The target is a GDP-mannose pyrophosphatase, or possibly one domain of it, from an unclassified member of the Verrucomicrobiota. The site combines a helical surface with neighbouring strands and loops, and the binder is a 119-residue nanobody.

Target sequence: MKRSDLVHEGEGWETVSSDPQFANAHVEVVTDQVRTPSHSRPREWTVVHRKAAVIIAPMTCEGKIVLIHQERVPIREAIWEMPSGQIDNVLEPDQEQVKAVALRELREEAGYELASDGELITLGDYFSSPGFTDERGYFFLARPVVPCPMFVREESESILDCRPFSIPKIRRMIAENEIRDANTLGMWARLSARDLLSR

Starting nanobody: QVQLAETGGGLVQPGGARTLSCAASESVKSMALIGWYRQAPGKPRELVAEIIGGDLLTYGDSLKGRFTISRDNAANTVNLQMNNLAPEDTALYYCNAFVFRGNTARNYWGQGTQVTVSS

This is the structural model for those sequences.
């Protein structure tokens, strides 16, 4: 089943035709002819369909947030990010599946897990770039987190480092253009607006 | 407190097959995640296979096609069928589960069962 088959049409939206352009395990590109609430004549739009993702802010009991230093092939750089992962092998995951994937990704990418009394707090979703893609991210705050000794984080070729950072340090990194990952900036904005960055 | 007990390990010849079973003290159907990890000496623990939300199956990248995970609700077990075993599959195999309690989650591990593929 293709991700383009899962497009939900709200009132006034109608896909007149959908022309496949490219697909692999990671993306599906189509060119659609679409009627919209404001345009009764079809508009042409090239759309990139992407798997949904989880994004986790792992907060320690000291109030620090764990970041990973991850190589990103498309930009030819390693950048600091909150742990994140795609939701594989399901087109419409339910809330328990999304939460379970978040905890699995936290453990595997960062080598952290929820403390015994820790909470996984859902913070809603966001769209990464809705002008061309339907990619959706699900935001979570995990607190407190502790190191997971059974998962000694390897330095894989993709994840070079993993460390907790203080909230003032992250704020400075954002202000000084040292954090340039959209998922991380979006999560930061959500945490800030929800007053979850102060004690 | 969830208890997980692995069985089915042992010595196997290259090319052989083996089924591991994880028995749980609570319903496997209701677990947010239950599955199998393995750890070879001197290596990190790695995903073998898991069931998320009762019906989403995920396999480690190099293991798909040789290993199959399944849930037996009547026996309350999660089973790992391993085929065409090779020496690199030698490891301690662990059952793992996440259980949600409201906004909290608990992570449980079994003691592990050793699989040794003779070289």
């Amino acid at each position: 089943m293709k991700r383009s088959d899962l497009v939900h049409e709200g009132e006034g939206w109608e896909t007149v035709s959908s022309d496949p352009q490219f697909a692999n395990a990671h993306v599906e590109v189509v060119t659609d002819q679409v009627r919209t609430p404001s345009h009764s004549r079809p508009r042409e739009w090239t759309v990139v369909h992407r798997k949904a993702a989880v994004i986790i802010a792992p907060m320690t009991c000291e109030g620090k947030i764990v970041l990973i230093h991850q190589e990103r092939v498309p930009i030819r750089e390693a950048i600091w990010e909150m742990p994140s992962g795609q939701i594989d092998n399901v087109l419409e995951p339910d809330q328990e599946q999304v939460k379970a994937v978040a905890l699995r990704e936290l453990r595997e990418e960062a080598g952290y897990e929820l403390a015994s009394d820790g909470e996984l707090i859902t913070l809603g979703d966001y769209f990464s770039s809705p002008g061309f893609t339907d990619e959706r991210g699900y935001f979570f705050l995990a607190r407190p987190v502790v190191p997971c000794p059974m998962f000694v984080r390897e330095e894989s070729e993709s994840i070079l480092d993993c460390r907790p950072f203080s909230i003032p340090k992250i704020r400075r990194m954002i202000a000084e253009n040292e954090i340039r990952d959209a998922n991380t900036l979006g999560m930061w904005a959500r945490l800030s607006a929800r007053d979850l960055l102060s004690r | 407190q969830v208890q997980l007990a692995e069985t089915g390990g042992g010595l196997v010849q290259p090319g052989g097959a083996r089924t591991l079973s994880c028995a749980a003290s609570e319903s496997v159907k209701s677990m947010a995640l239950i599955g199998w990890y393995r750890q070879a000496p001197g290596k990190p623990r790695e995903l073998v296979a898991e069931i998320i939300g009762g019906d989403l199956l995920t396999y480690g990248d190099s293991l798909k096609g040789r290993f199959t995970i399944s849930r037996d609700n009547a026996a309350n077990t999660v089973n790992l069928q391993m085929n065409n075993l090779a020496p690199e599959d030698t490891a301690l195999y662990y059952c793992n589960a996440f259980v949600f309690r409201g906004n909290t989650a608990r992570n449980y591990w079994g003691q592990g069962t050793q699989v040794t593929v003779s070289s």

The target's helix presents hydrophobic Ala100, Val101 and Leu103 among polar Gln97 and positively charged Lys99, Arg104 and Arg107. Nearby lie a stretch of strand and loop from Glu113 to Ile121, and loops bearing Val90 and Met150. Numbering is sequential along each chain and follows no antibody scheme.

Nothing here is measured in a laboratory: structures and outcomes alike are computed. Each variant is built on and compared with the current lead, initially the starting nanobody.

## Positions 53, 100 and 103

What happens when G53R in CDR2 joins F100L and N103W in CDR3? The result is a large predicted loss. In the current lead, binder Phe100 rests against target Glu96, Lys99 and Leu103, while binder Asn103 pairs its backbone with that of target Leu120. The variant cannot be placed reliably, so its contacts offer no explanation.

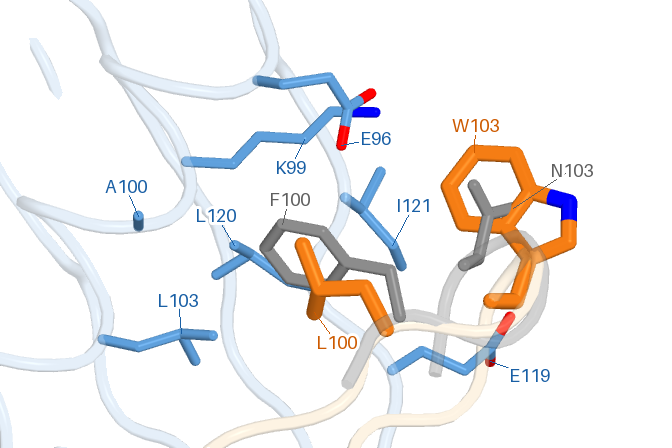
Substitutions N103W and F100L, with old side chains gray, new ones orange and target residues, including Lys99, Leu103 and Leu120, blue. Here and below, any dashes link polar atoms that lie close in one sampled model; some don't hold up in repeat predictions, and the text doesn't count them.

## Positions 32, 53 and 106

How does the nanobody fare with A32T, G53Q and R106K, one in each CDR? Predicted binding is greatly reduced. The original residues only graze target Ala100, Gln97 and Ser116, respectively, and the variant has no dependable pose. Light contact evidently does not guarantee that positions are free to change.

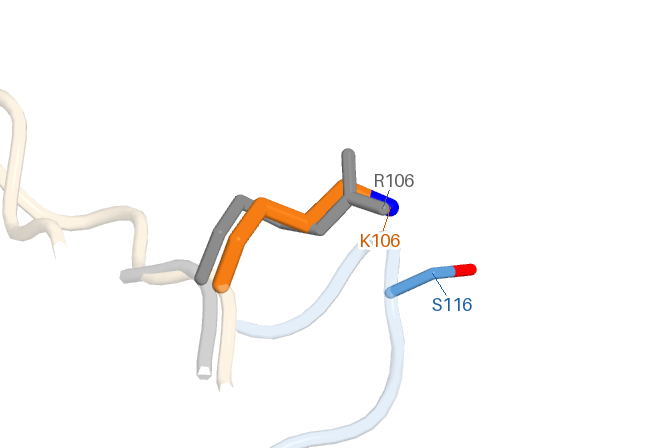
The binder's R106K substitution beside target Ser116.

## Positions 53, 96 and 104

What about G53V with the CDR3 substitutions N96W and T104V? The set is predicted to be strongly deleterious. Binder Asn96 hydrogen-bonds to target Arg107 in the current lead, a role tryptophan is unlikely to fill. With no trustworthy model of the new complex, that cause remains a guess.

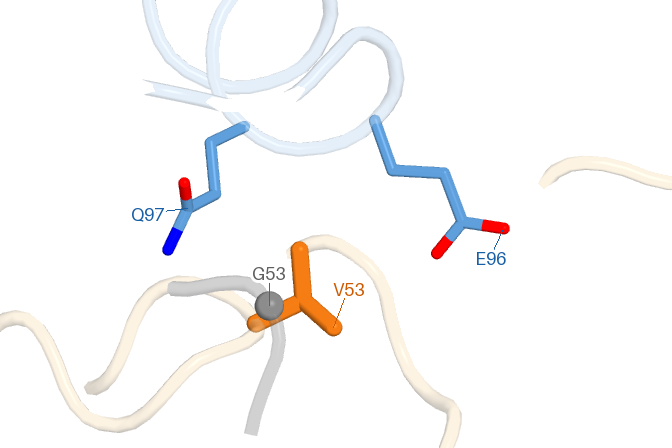
The G53V substitution near target Glu96 and Gln97.

## Positions 29, 98 and 104

What follows from K29S in CDR1 with F98W and T104V in CDR3? Predicted affinity increases greatly, and this variant becomes the current lead.

Binder Phe98 lies against target Leu103 and Arg107, whereas the larger tryptophan keeps Leu103 and reaches Glu113 and Leu114. Binder Val104 settles against target Asp117, which threonine only brushes, and position 29 makes no steady contact in either form. Binder Glu50 also gains a salt bridge to target Arg107, although binder Asn96 and Asn107 lose hydrogen bonds. The broad indole ring plausibly helps by spanning helix and strand, but its contribution is not isolated.

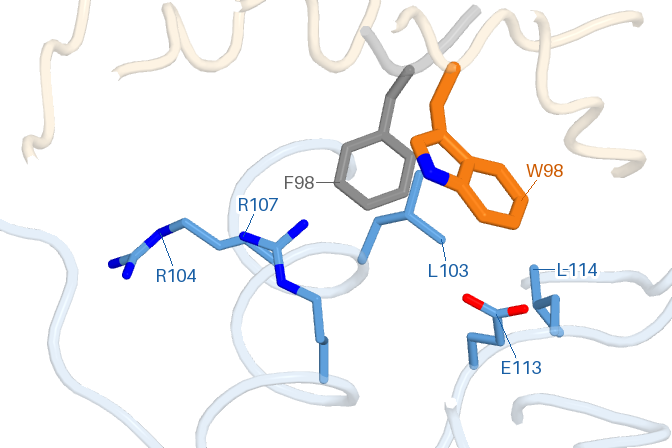
The F98W substitution among target Leu103, Arg107, Glu113 and Leu114.

## Positions 33, 52 and 57

How do L33W in CDR1 and I52D and L57Y in CDR2 affect the design? They are predicted to weaken binding sharply, leaving no reliable pose. In the current lead, binder Leu33 touches target Leu103, and binder Ile52 covers target Ala100, Val101 and Arg104. Burying aspartate against this partly hydrophobic patch could be costly, as could fitting in two new aromatic side chains.

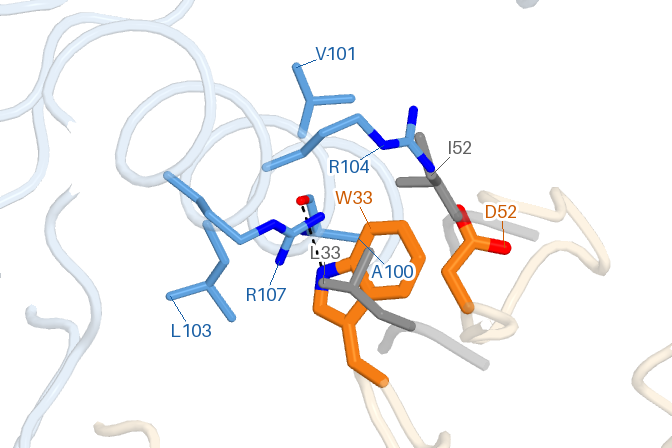
Substitutions L33W and I52D with target Ala100, Val101, Leu103 and Arg104.

## Positions 33, 52 and 98

What if the substitutions are L33M, I52T and W98P? A large predicted loss follows, and the binder's placement becomes uncertain. Proline could hardly reproduce the reach of binder Trp98 and may distort the backbone, while threonine offers the target helix less hydrophobic surface than isoleucine.

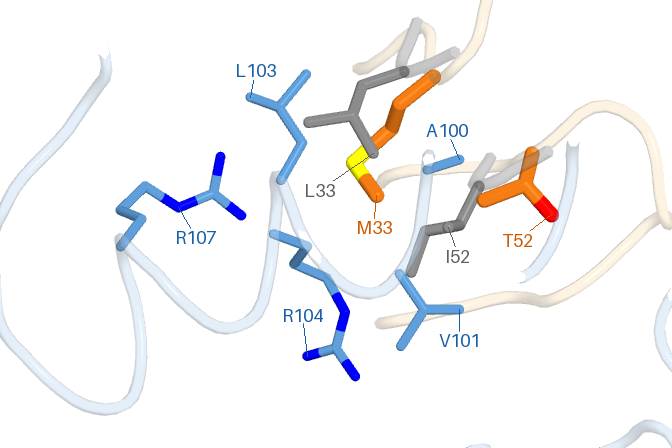
Substitutions I52T and L33M, laid onto the earlier design's pose, near target Ala100, Val101 and Leu103.

## Positions 32, 58 and 103

Where do A32F, T58E and N103Y, spread across the CDRs, take the design? Predicted affinity decreases steeply. The binder's small Ala32 sits against target Ala100, where phenylalanine may not fit. No credible pose emerges to test that idea or to separate the three effects.

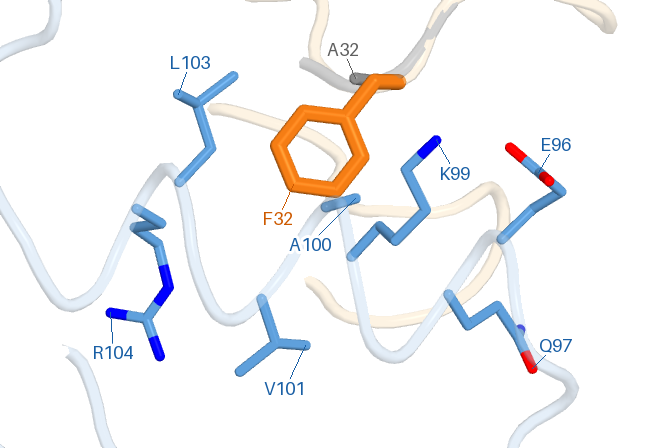
The A32F substitution, overlaid on the earlier design's pose, near target Gln97, Ala100 and Leu103.

## Positions 53, 98 and 106

What is the effect of G53Y, W98Y and R106N? Predicted binding is reduced. Binder Tyr53 gains contact with target Glu96 and a backbone hydrogen bond to Gln97. However, binder Tyr98 meets target Leu103 and Arg107 without reaching Glu113 or Leu114. Salt bridges also vanish between binder Arg106 and target Asp117, and between binder Glu50 and target Arg107. These losses seem to outweigh the additions.

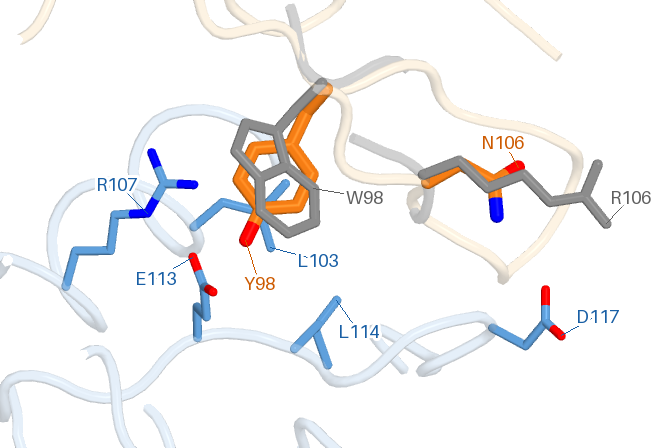
Substitutions W98Y and R106N with target Leu103, Arg107, Glu113 and Asp117.

## Positions 100 and 104

How does CDR3 respond to F100Y and V104D? The pair is predicted to be strongly deleterious, and no convincing complex forms. Binder Phe100 nestles among target Lys99, Leu103 and Leu120, where an added hydroxyl may lack a partner. Aspartate replacing binder Val104 would also face target Asp117, inviting charge repulsion.

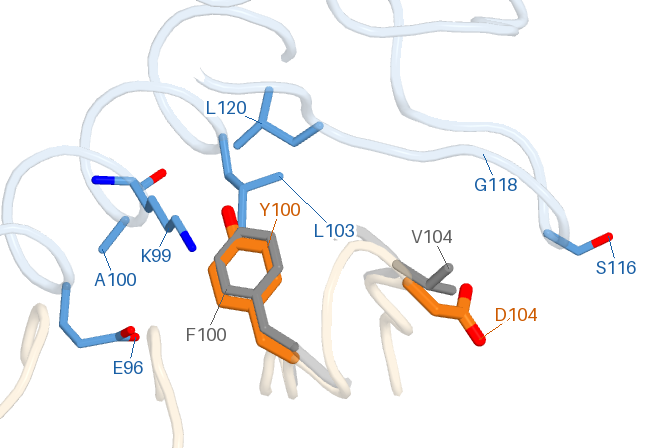
Substitutions F100Y and V104D near target Lys99, Leu103, Gly118 and Leu120.

## Positions 53 and 100

What do G53A and F100L do together? They bring a large predicted loss. Binder Ala53 touches target Gln97, while binder Leu100 retains target Lys99 and Leu103 but loses Leu120. The backbone hydrogen bond from binder Gly102 to target Lys99 disappears too. The phenyl ring may be needed to bridge helix and strand, though replacing glycine could also matter.

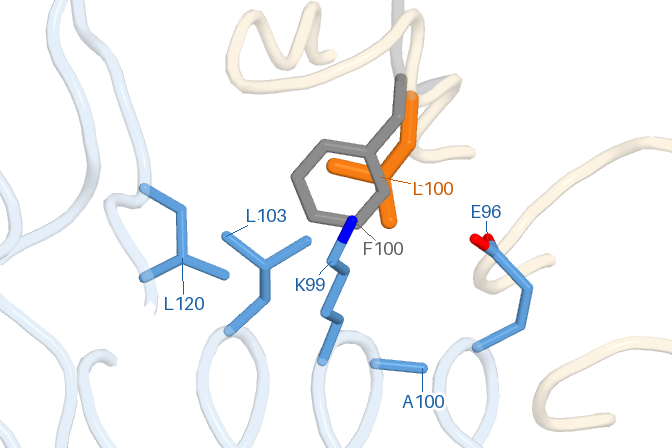
The F100L substitution among target Lys99, Leu103 and Leu120.

## Positions 32, 98 and 105

What comes of combining A32F, W98H and A105N? Predicted binding is much reduced, with no dependable pose. In the current lead, the binder's CDR3 residue Ala105 lies against target Leu103 and pairs backbones with Gly118, perhaps leaving little room for asparagine. Histidine also offers less hydrophobic surface than binder Trp98.

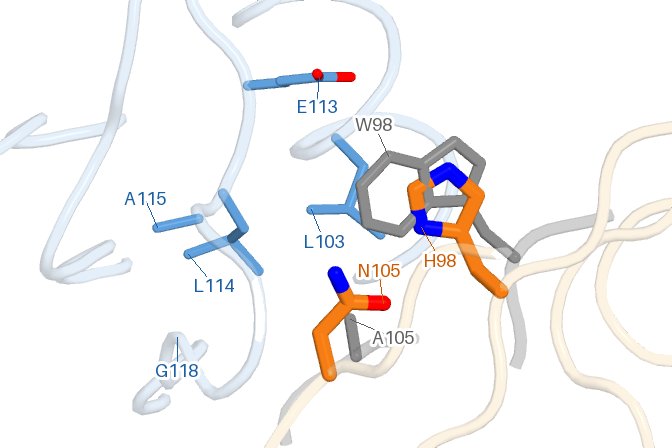
Substitutions A105N and W98H beside target Leu103, Glu113, Leu114 and Gly118.

## Positions 52, 56 and 103

How do I52Q and L56S in CDR2 work with N103Q? They are predicted to weaken binding. Binder Gln52 hydrogen-bonds to target Arg104 but gives up Ala100 and Val101, and binder Ser56 loses target Val90. Binder Gln103 preserves the backbone pairing with target Leu120. New hydrogen bonds, including others from CDR3, apparently fail to repay the lost hydrophobic packing.

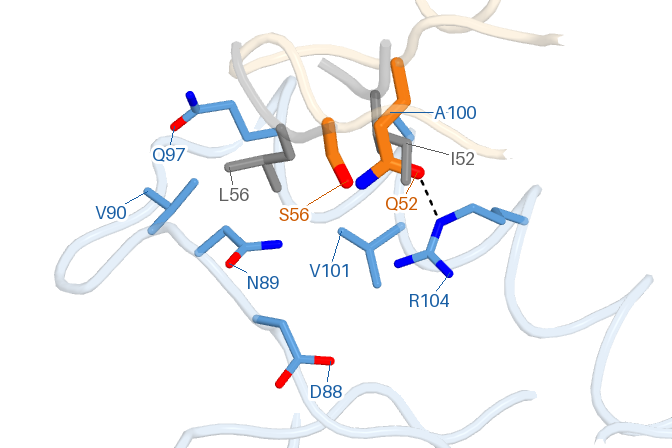
Substitutions I52Q and L56S with target Val90, Ala100, Val101 and Arg104.

## Positions 33, 53 and 100

What happens when L33A accompanies G53A and F100L? Predicted affinity decreases greatly. Binder Ala33 has no steady contact and binder Leu100 holds only target Lys99, so both positions release target Leu103. Binder Glu50 also loses its salt bridge to target Arg107. The smaller side chains probably leave the helix poorly covered.

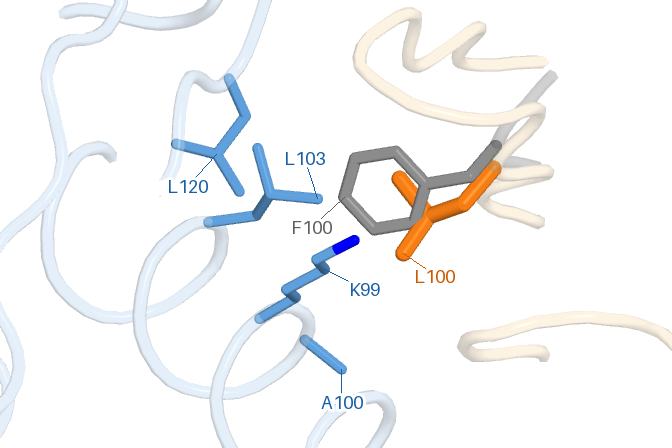
The F100L substitution with target Lys99, Ala100, Leu103 and Leu120.

## Positions 50, 58 and 98

What results from E50Y and T58W in CDR2 together with W98Y? This is a large predicted loss, and the pose shifts. Binder Tyr50 hydrogen-bonds to target Arg104 but cannot replace the salt bridge to Arg107, and binder Trp58 makes only glancing contacts. Binder Tyr98 hydrogen-bonds to target Arg107 while losing Glu113 and Leu114. Both charge pairing and reach may be at stake.

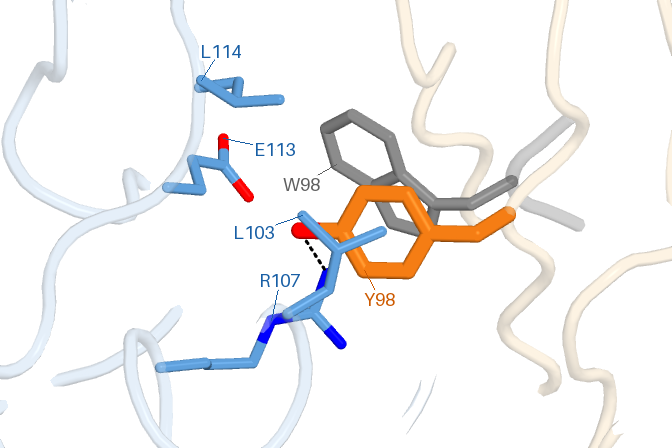
The W98Y substitution among target Leu103, Arg107, Glu113 and Leu114.

## Positions 56, 100 and 105

How do the hydrophobic exchanges L56I, F100L and A105L turn out? They are predicted to be strongly deleterious. The complex is too uncertain to read, but leucine may be too small to replace binder Phe100 and too large to replace binder Ala105, both of which adjoin target Leu103.

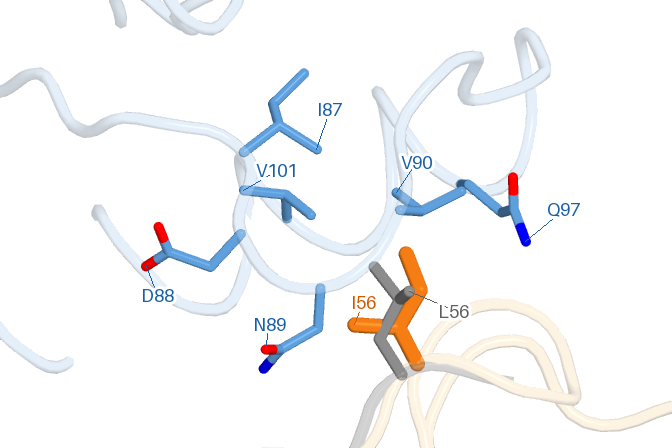
The L56I substitution near target Asn89, Val90 and Gln97.

## Positions 33, 56 and 106

What changes with L33I, L56I and R106S? Predicted binding is improved, and all three pass into the current lead.

Binder Ile33 keeps target Leu103 and adds Arg104, while binder Ile56 keeps target Val90 but releases Asn89. Binder Ser106 replaces the salt bridge to target Asp117 with a hydrogen bond. Further hydrogen bonds link binder Gly53 to target Gln97 and binder Asn103 to target Lys99. Reshaping the hydrophobic side chains may refine the fit, though no single substitution can take the credit.

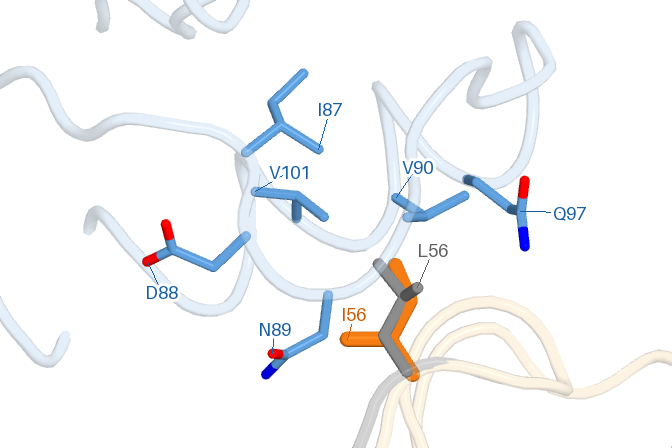
The L56I substitution beside target Asn89, Val90 and Val101.

## Positions 55 and 106

What do D55S in CDR2 and S106N in CDR3 bring? The pair is predicted to be beneficial and joins the current lead. Binder Ser55 hydrogen-bonds to target Gln97, which aspartate only skims. Binder Asn106 keeps a hydrogen bond to target Asp117 and also engages its backbone, while binder Leu57 gains a backbone hydrogen bond to target Asn89. Asparagine at binder position 106 appears in an earlier predicted loss, a reminder that a group's outcome need not apply to each member.

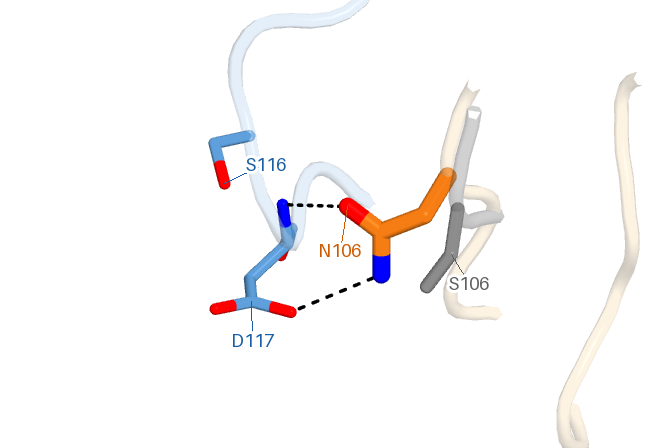
The S106N substitution beside target Ser116 and Asp117.

## Positions 50 and 52

How does CDR2 respond to E50R and I52T? Predicted affinity decreases sharply, and no reliable pose remains. Binder Glu50 forms salt bridges with target Arg104 and Arg107 in the current lead, so arginine would probably turn attraction into repulsion. Threonine may also erode the hydrophobic packing of binder Ile52.

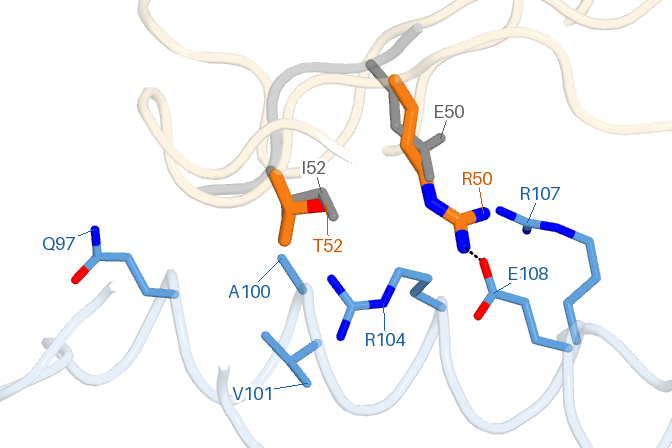
Substitutions I52T and E50R with target Ala100, Val101, Arg104 and Arg107.

## What the predictions favor

The best design carries K29S, L33I, D55S, L56I, F98W, T104V and R106N. Its interface is modelled with confidence and represents a large predicted gain over the start.

Final sequence: QVQLAETGGGLVQPGGARTLSCAASESVSSMAIIGWYRQAPGKPRELVAEIIGGSILTYGDSLKGRFTISRDNAANTVNLQMNNLAPEDTALYYCNAWVFRGNVANNYWGQGTQVTVSS

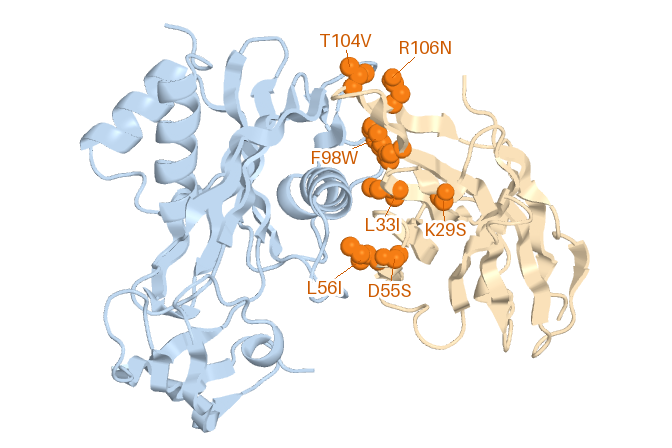
The whole final complex, with the target pale blue, the binder pale orange and side chains that differ from the start as orange spheres.

The predictions favor hydrophobic cover for the target helix. In CDR3, Trp98 and Phe100 connect target Leu103 to Leu114 and Leu120, respectively. Isoleucines at binder positions 33 and 52 cover more of the helix, and another at 56 meets target Val90. Beside this core, an acidic residue at binder position 50 suits target Arg104 and Arg107.

Around the edge, they favor compact, neutral side chains: binder Ser55 for target Gln97, and binder Val104 and Asn106 for target Asp117. Binder Asn103 and Ala105 supply backbone pairing with target Leu120 and Gly118, while the binder's framework Arg45 and Trp109 rest on target Met150.

Because substitutions always come in groups here, the cautions are inferences. The predictions disfavor shrinking the binder's Trp98 or Phe100, making positions 52 or 56 polar, removing the negative charge at 50, enlarging Ala32 or Ala105, and replacing Gly53. Extra hydrogen bonds appear to help when the hydrophobic core and its neighbouring charge pairing stay intact.